The target is a GTP-binding protein, or possibly one domain of it: MKVIIAGSRSIDWPSFIQMWDLLPKEIPKLFTEVVSGGATGPDSHGEIVAKHNGLGVKRFIPSWTTLGKKAGILRNVDMGEYADSAIVFWDGESRGSLHMFEYMKSKDKPAILLTKKGDKFDMEIIGEWK

The starting minibinder: QTAKEKLESLLGQFAKREKSVKSAFKAWLKEFAGDEEEEADEDVEIDDFNDAELEKLVKLMKAFLKSPSFKAFLASQ

Structure prediction before any mutation:
Amino acid sequence: MKVIIAGSRSIDWPSFIQMWDLLPKEIPKLFTEVVSGGATGPDSHGEIVAKHNGLGVKRFIPSWTTLGKKAGILRNVDMGEYADSAIVFWDGESRGSLHMFEYMKSKDKPAILLTKKGDKFDMEIIGEWK
Amino acid sequence: QTAKEKLESLLGQFAKREKSVKSAFKAWLKEFAGDEEEEADEDVEIDDFNDAELEKLVKLMKAFLKSPSFKAFLASQ
């Protein structure tokens, strides 16, 4: 399963690990490749997890020099089309992270939204993870 | 129907609230600028995209219009 790991830039490494540990243990066993947008935060944290676990990494880096201001939105569509699933690490406020989760849901692909609000965490699991 | 025509039709669903299709497009792109990329304050217009790129935007807009975030977006405009 090719999985997008994305989320809010404010989600630091310690919080990311706490939230990752909330995942049902069977879910990470499905992963063959982490799909990254190359941003700071969960994108980069997911690449580290992939390397530590011997998983592939597919990076979708915006072509800022070629596409300029339209690079990010086009990159996000390409990620959603490529990946089988997504796990989004959300601060409860950033809109871009929520849009990635909703895009995958609209494509009937498995998606998880992990939300951090202060010291509290929430998890929404959508679709069949097989 | 061209990818541009498809996107303009979809933007029309909220252009009345956004005063124009051009304004609606700008507002939509700002909504998706997100926390993953540098914020861009410069105008990006539909004509800055080629046909293949516009087909990608159509996919994204269709998904957005069906999402709970669309309702929140309309309320914020």
């Amino acid at each position: 399963m090719k999985v997008i790991i994305a989320g809010s830039r404010s989600i630091d490494w310690p919080s990311f690990i706490q939230m990752w540990d909330l995942l049902p243990k069977e879910i990470p066993k499905l992963f063959t490749e982490v799909v990254s947008g190359g941003a700071t935060g969960p994108d980069s944290h997911g690449e580290i997890v992939a390397k530590h676990n011997g998983l592939g990494v597919k990076r979708f880096i915006p072509s800022w020099t070629t596409l300029g201001k339209k690079a990010g939105i086009l990159r996000n569509v390409d990620m959603g089309e490529y990946a089988d699933s997504a796990i989004v690490f959300w601060d409860g406020e950033s809109r871009g992270s929520l849009h990635m989760f909703e895009y995958m849901k609209s494509k009937d692909k498995p998606a998880i939204l992990l939300t951090k609000k202060g010291d509290k965490f929430d998890m929404e699991i959508i679709g069949e993870w097989k | 129907q061209t990818a541009k025509e498809k996107l303009e039709s979809l933007l029309g669903q909220f252009a009345k609230r956004e005063k124009s299709v051009k304004s609606a497009f700008k507002a939509w792109l700002k909504e998706f600028a997100g926390d993953e990329e540098e914020e861009a304050d410069e105008d990006v217009e539909i004509d800055d995209f080629n046909d293949a790129e516009l087909e990608k935007l159509v996919k994204l807009m269709k998904a957005f219009l069906k999402s709970p975030s669309f309702k929140a977006f309309l309320a914020s405009q």

Every structure here comes from a model, and every effect on binding is computed from those structures rather than measured.

## Mutant 1

In the binder's loop, A40 and V44 touch target K69, and D48 makes a backbone hydrogen bond to target K70. What do A40D, V44D and D48W do?

Prediction: Binding is weaker in the model. D40 forms a salt bridge with K69 and W48 rests on K70, but D44 disengages. The binder shifts, and lost packing on target I73 may outweigh the gains.

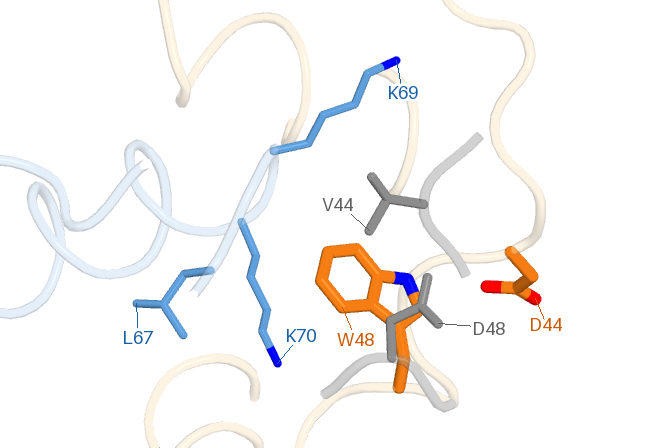
D48W and V44D near target K69 and K70, with old side chains gray, new ones orange and target residues blue. These views use one predicted model apiece and draw its polar contacts as dashes; only those that persist from model to model count as bonds in the text.

## Mutant 2

Binder E31, E36 and E53 form salt bridges with target R95, R75 and K70, respectively. What follows from E31D, E36K and E53D?

Prediction: The mutant is far less likely to bind, and the model cannot place it reliably. Shortening two acids and reversing another's charge probably disrupts those pairings.

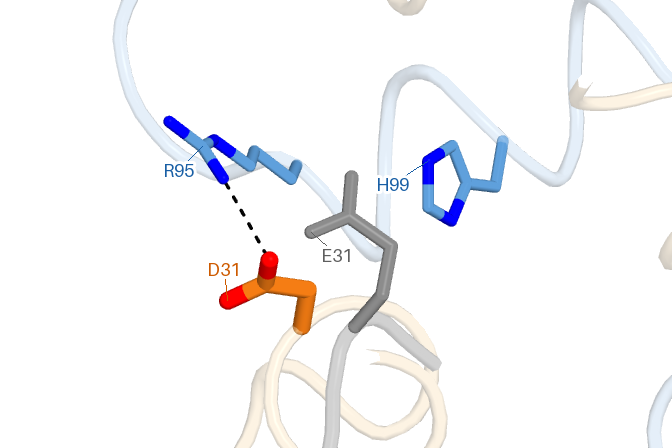
E31D beside target R95 and H99.

## Mutant 3

Binder loop residue D35 touches target S94 and hydrogen-bonds to target R9 and S97. Does D35E matter?

Prediction: The replacement is about neutral and is not kept. The longer acid still touches S94 but loses both hydrogen bonds, suggesting they contribute little here.

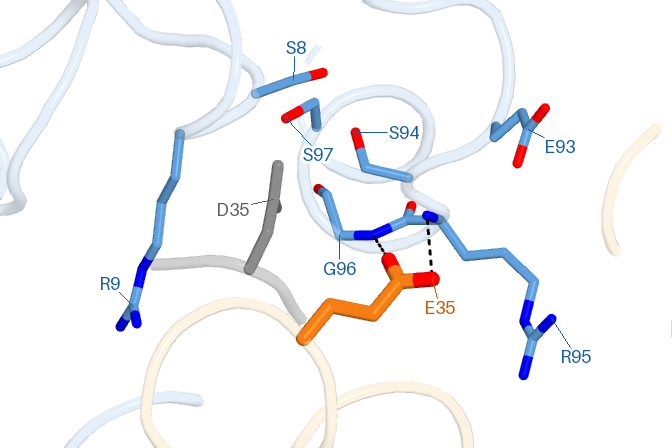
D35E among target R9, S94 and S97.

## Mutant 4

Binder F32, in helix 2, lies against target I73 and H99, while loop residues D48 and S67 hydrogen-bond to target K70 and E102. How do F32Y, D48I and S67L fare?

Prediction: The trio is strongly deleterious, leaving no dependable bound structure. Tyrosine's hydroxyl may be hard to bury, and leucine cannot reproduce serine's side-chain hydrogen bond.

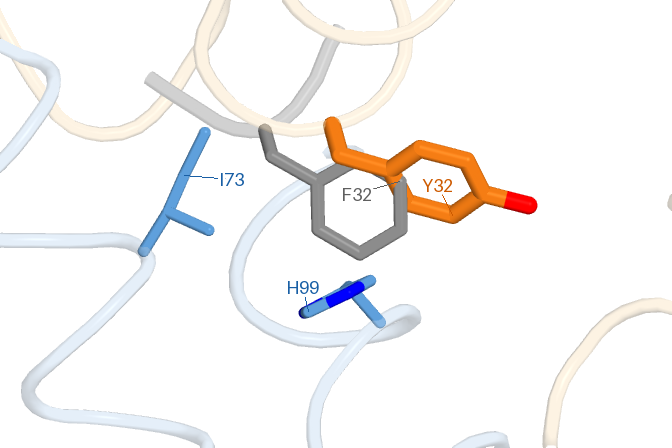
F32Y beside target I73 and H99.

## Mutant 5

F64, in binder helix 3, rests on target H99. What about F64L?

Prediction: The mutant is less likely to bind. Leucine meets target E102 and Y103 instead, and binder S69 loses its hydrogen bonds to E102. An aromatic ring may suit H99 better.

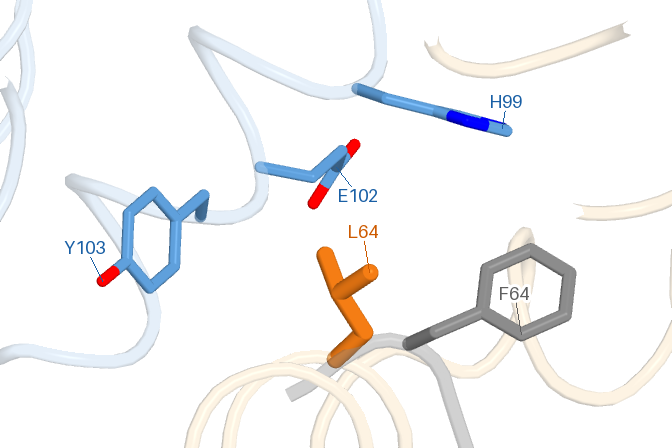
F64L with target H99, E102 and Y103.

## Mutant 6

S76, in binder helix 4, has no consistent target partner. What does S76N change?

Prediction: Modelled binding is essentially unchanged, and serine stays. Asparagine only grazes target R95, so this position is probably peripheral.

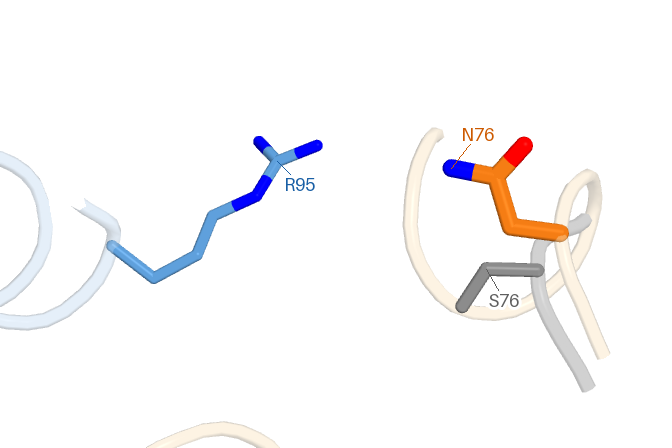
S76N near target R95.

## Mutant 7

E31, in binder helix 2, pairs with target R95 and hydrogen-bonds to target H99. How does E31H compare?

Prediction: The replacement is deleterious. Histidine contacts both residues but gives up the salt bridge, suggesting that negative charge matters beside R95.

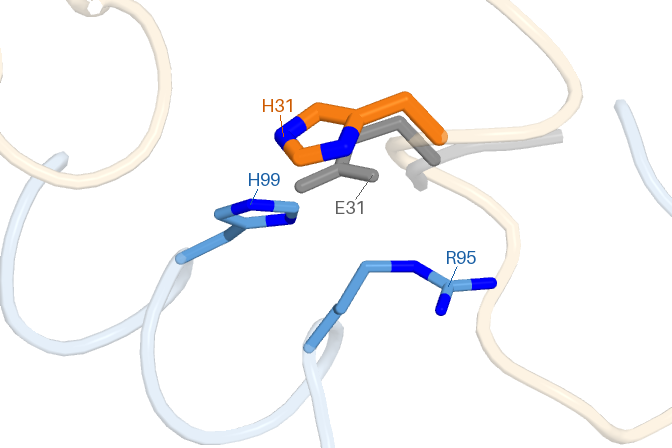
E31H with target R95 and H99.

## Mutant 8

L29, in binder helix 2, just brushes target I73. In the loop, D35 contacts target R9, S94 and S97, while D43 has no regular partner. What do L29M, D35E and D43P do?

Prediction: The mutant is far more likely to bind and becomes the best design so far. M29 settles against I73, E35 forms a salt bridge with R9 despite nearing acidic target D91, and P43's backbone hydrogen-bonds to target K69. The binder shifts, bringing its F32 onto target N76 and its W28 from I73 to target H99. D35E alone is neutral, so the gain probably needs at least one of the other replacements.

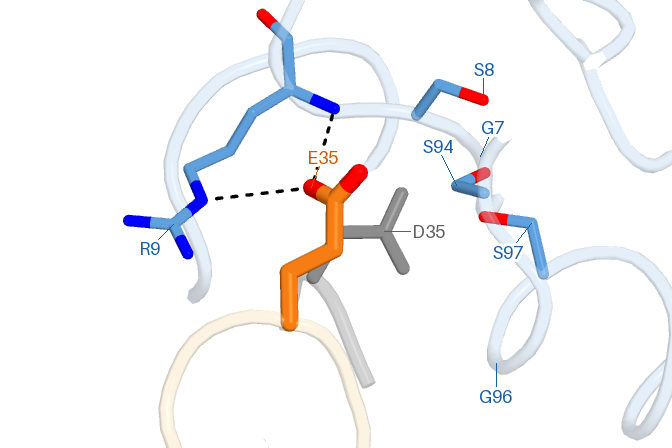
D35E among target R9, S94 and S97.

## Mutant 9

Binder E36 skims target R9 and its surroundings, F49 covers target K70 and L74, and L60 meets target V77 and Y103. What happens with E36S, F49L and L60W?

Prediction: Computed binding is much weaker. The binder moves, S36 only grazes R9, and neither L49 nor W60 holds a contact. Tryptophan may be too bulky for this face of helix 3, and leucine too small for the loop site.

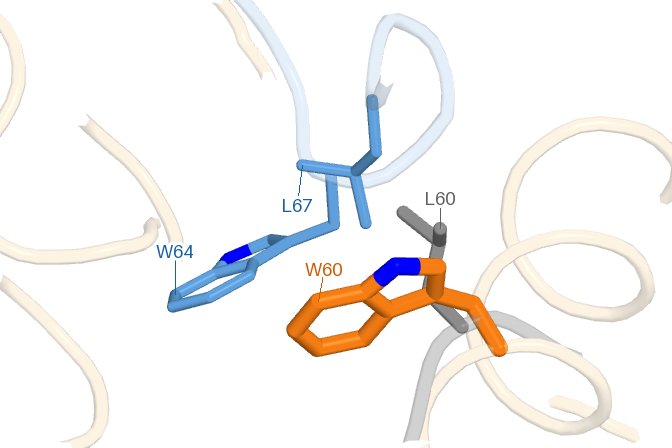
L60W near target W64 and L67, with the old binder overlaid on the new pose.

## Mutant 10

Binder F32 now nestles among target I73, N76, V77, H99, M100 and Y103. Binder E35 pairs with target R9, and V44 touches target K69 and I73. What about F32Q, E35N and V44W?

Prediction: The combination is severely deleterious, and no convincing complex emerges. Polar glutamine probably suits the largely hydrophobic pocket poorly, though the lost charge and added loop bulk could contribute.

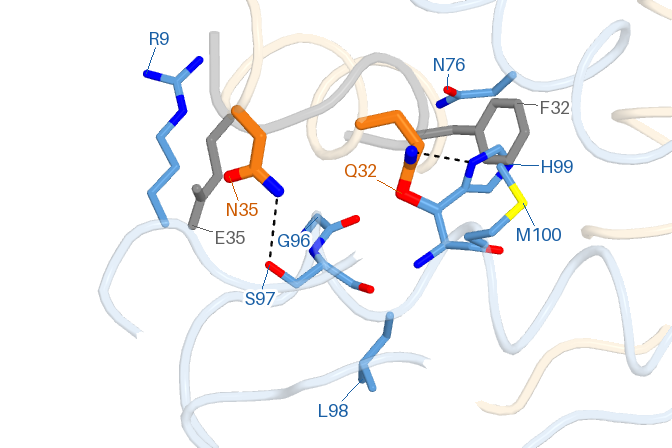
F32Q and E35N with target R9, N76, H99 and M100.

## Mutant 11

Binder M29 leans on target I73. What does reverting it with M29L do?

Prediction: By the model, binding is less likely. Leucine scarcely reaches I73, binder F32 loses target V77 and M100, and the salt bridge to target R9 opens. Methionine's longer, flexible side chain seems to help seat its neighbors.

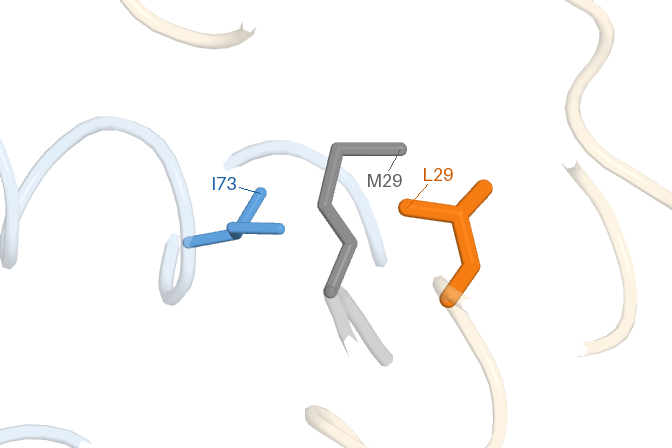
M29L beside target I73.

## Mutant 12

Binder E35 pairs with target R9, E38 brushes target R95 and G96, and P68, in helix 4, touches target E102. How do E35D, E38D and P68G fare?

Prediction: The set is roughly neutral and is not adopted. All three positions loosen or lose their contacts, which suggests those contacts are dispensable.

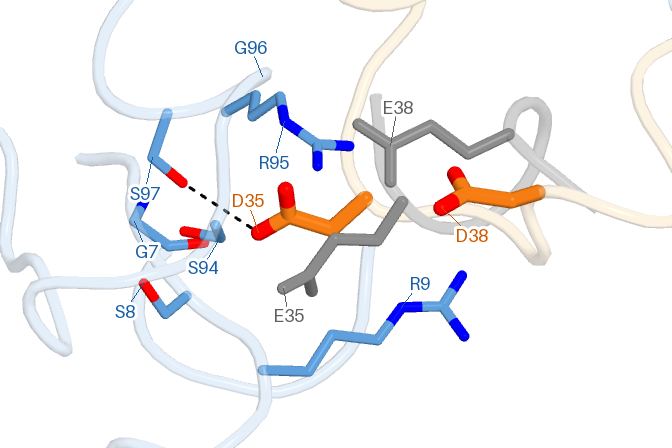
E35D and E38D near target R9, S94 and R95.

## Mutant 13

Binder E35 and E38 start with those same contacts, and their loop neighbor E39 grazes target R9. What if E35D and E38D come with E39F?

Prediction: Modelled binding is far weaker. F39 lands on target K69, and the binder shifts, taking its F32 off target N76. Since the previous mutant tolerates both aspartates, phenylalanine may be redirecting the loop.

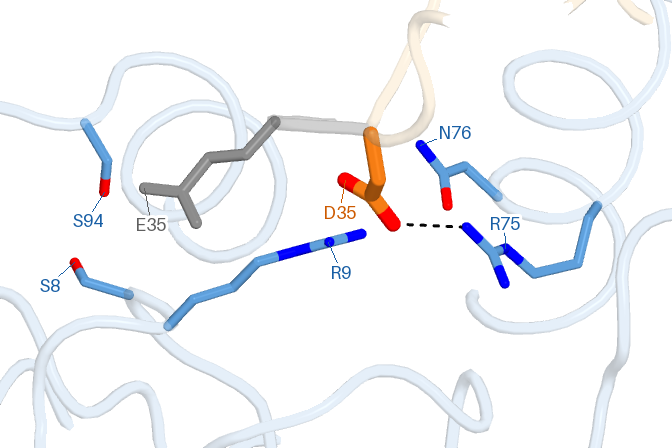
E35D with target R9, R75, N76 and S94.

## Mutant 14

Binder W28 rests on target H99, while E31 and E35 pair with target R95 and R9. What comes of W28F, E31R and E35D?

Prediction: This mutant is much less likely to bind. F28 moves to target I73, D35 stays on R9, and both salt bridges disappear. Binder F32 also loses target N76 and V77. Placing arginine near positively charged R95 is a plausible cause, though not an isolated one.

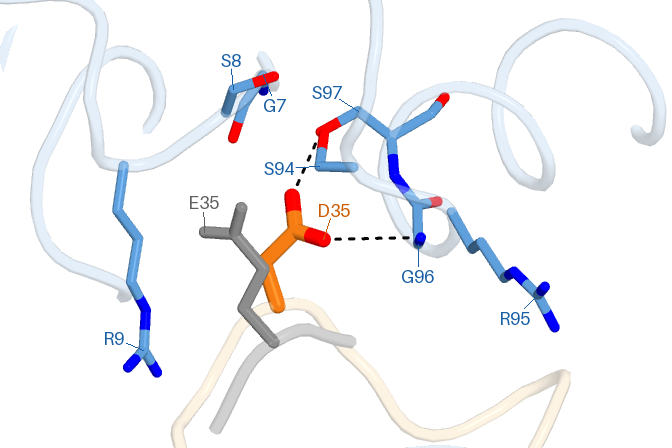
E35D among target R9, S94 and G96.

## Mutant 15

K56, in binder helix 3, lies across target L74 and V77 and pairs with target D78. What is the effect of K56Y?

Prediction: It is highly deleterious, with no trustworthy placement of the binder. Lysine likely fits because it offers both a hydrocarbon stem and a positive tip, whereas tyrosine is bulky and uncharged.

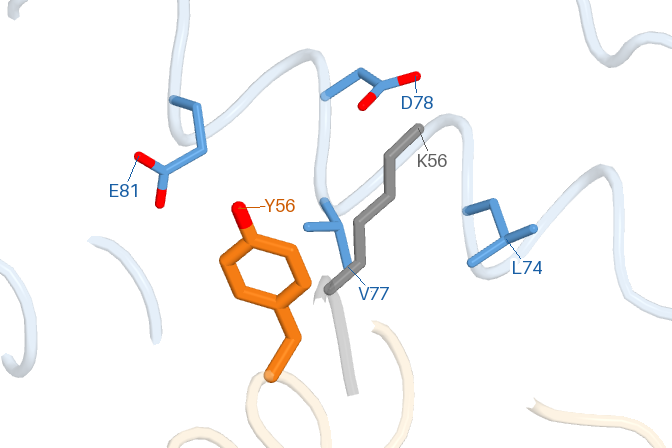
K56Y with target L74, V77 and D78.

## Mutant 16

Binder loop residue V44 sits against target K69 and I73. How does V44E fare?

Prediction: Expected binding is much weaker. Glutamate gains a salt bridge to K69 but leaves I73, as does binder F32. Hydrophobic cover here appears to be worth more than a charge pair.

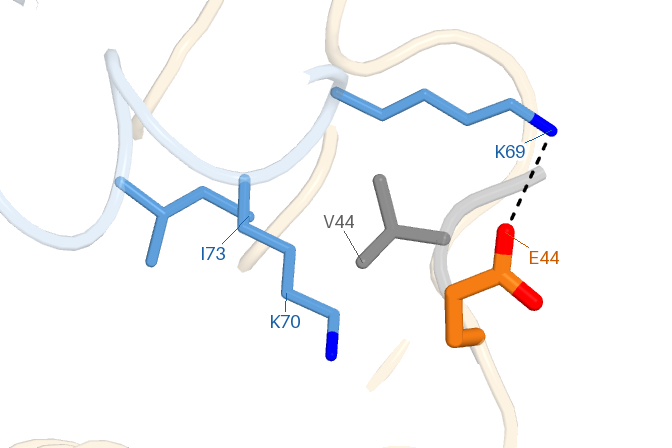
V44E near target K69, K70 and I73.

## Mutant 17

Binder M29 contacts target I73, E38 skims target R95 and G96, and F49 covers target K70 and L74. What do M29G, E38D and F49I bring?

Prediction: Binding becomes far less likely, and the model settles on no clear arrangement. Glycine removes a side chain and may loosen helix 2, while isoleucine may lack phenylalanine's reach.

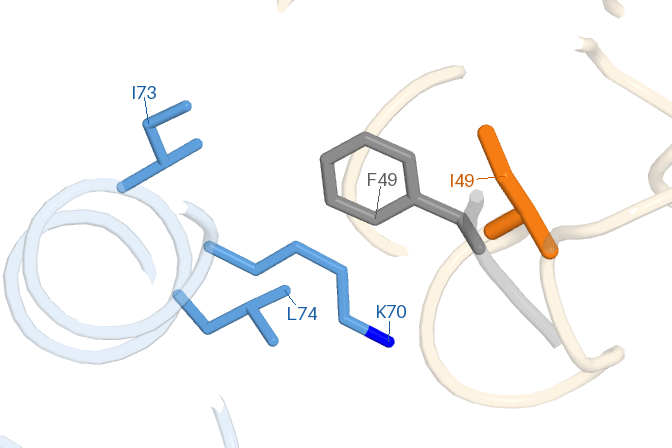
F49I near target K70, I73 and L74, with the mutant overlaid on the earlier design's pose.

## Mutant 18

E53, in binder helix 3, pairs with target K70 and touches target L74. Does E53Q make a difference?

Prediction: The replacement is deleterious. Glutamine keeps L74 but loses the salt bridge, and binder F32 leaves target N76 as the complex shifts. With size nearly unchanged, the missing charge is the likely cause.

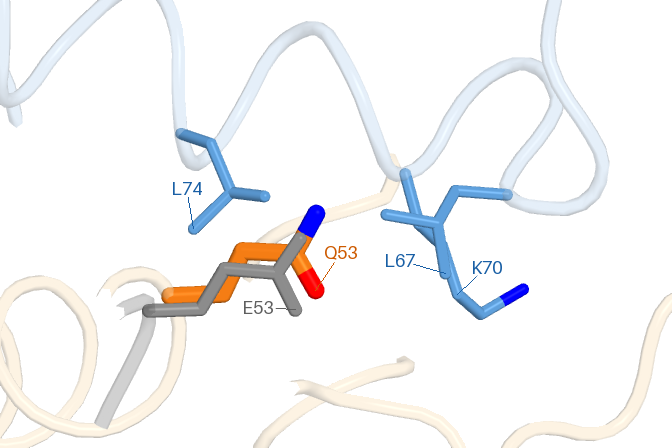
E53Q beside target K70 and L74.

## Mutant 19

W28, in binder helix 2, lies against target H99. What happens with W28Y?

Prediction: Computed binding is stronger, and the replacement is kept. Tyrosine stays on H99 and adds a hydrogen bond to target E102, probably benefiting from an aromatic ring tipped with a hydroxyl.

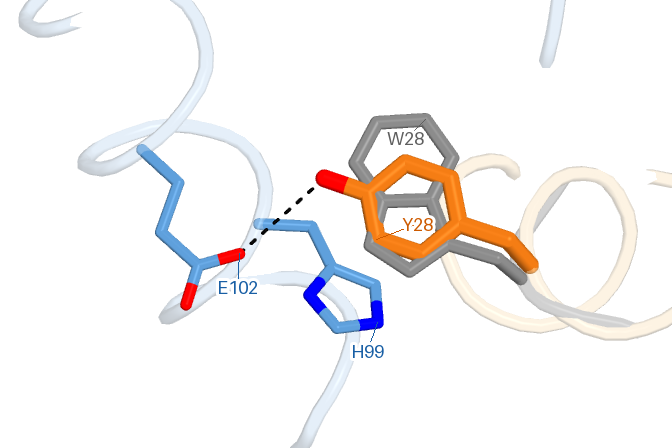
W28Y with target H99 and E102.

## What this target wants

The best design overall carries W28Y, L29M, D35E and D43P, and by the model is far more likely to bind than the start: QTAKEKLESLLGQFAKREKSVKSAFKAYMKEFAGEEEEEADEPVEIDDFNDAELEKLVKLMKAFLKSPSFKAFLASQ

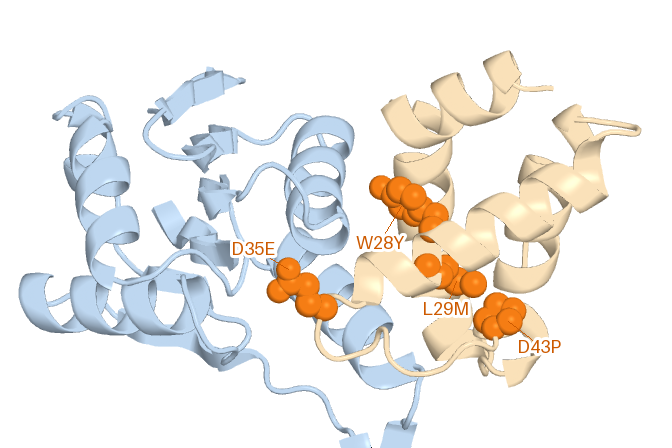
The final complex, with the target pale blue, the binder pale orange and side chains that differ from the start as orange spheres.

The predictions favor a hydrophobic center. Binder F32 fills the pocket between target I73, H99 and Y103, with M29 and V44 covering target I73, F49 on target L74 and L60 on target Y103. Single replacements support M29 and V44, as well as phenylalanine over leucine at binder position 64. The case for F32, F49 and L60 rests on their contacts and on combined replacements.

Around that center, the model prefers matched polar partners: binder E31 with target R95, binder E53 with target K70, binder K56 with target D78, and binder Y28 reaching across target H99 to E102. Binder position 35 can take either acid, and position 76 takes serine or asparagine.

The predictions argue against removing those three salt bridges, putting an acid at binder position 44, or reshaping the central side chains. A new contact seems worth having only if the central packing survives it.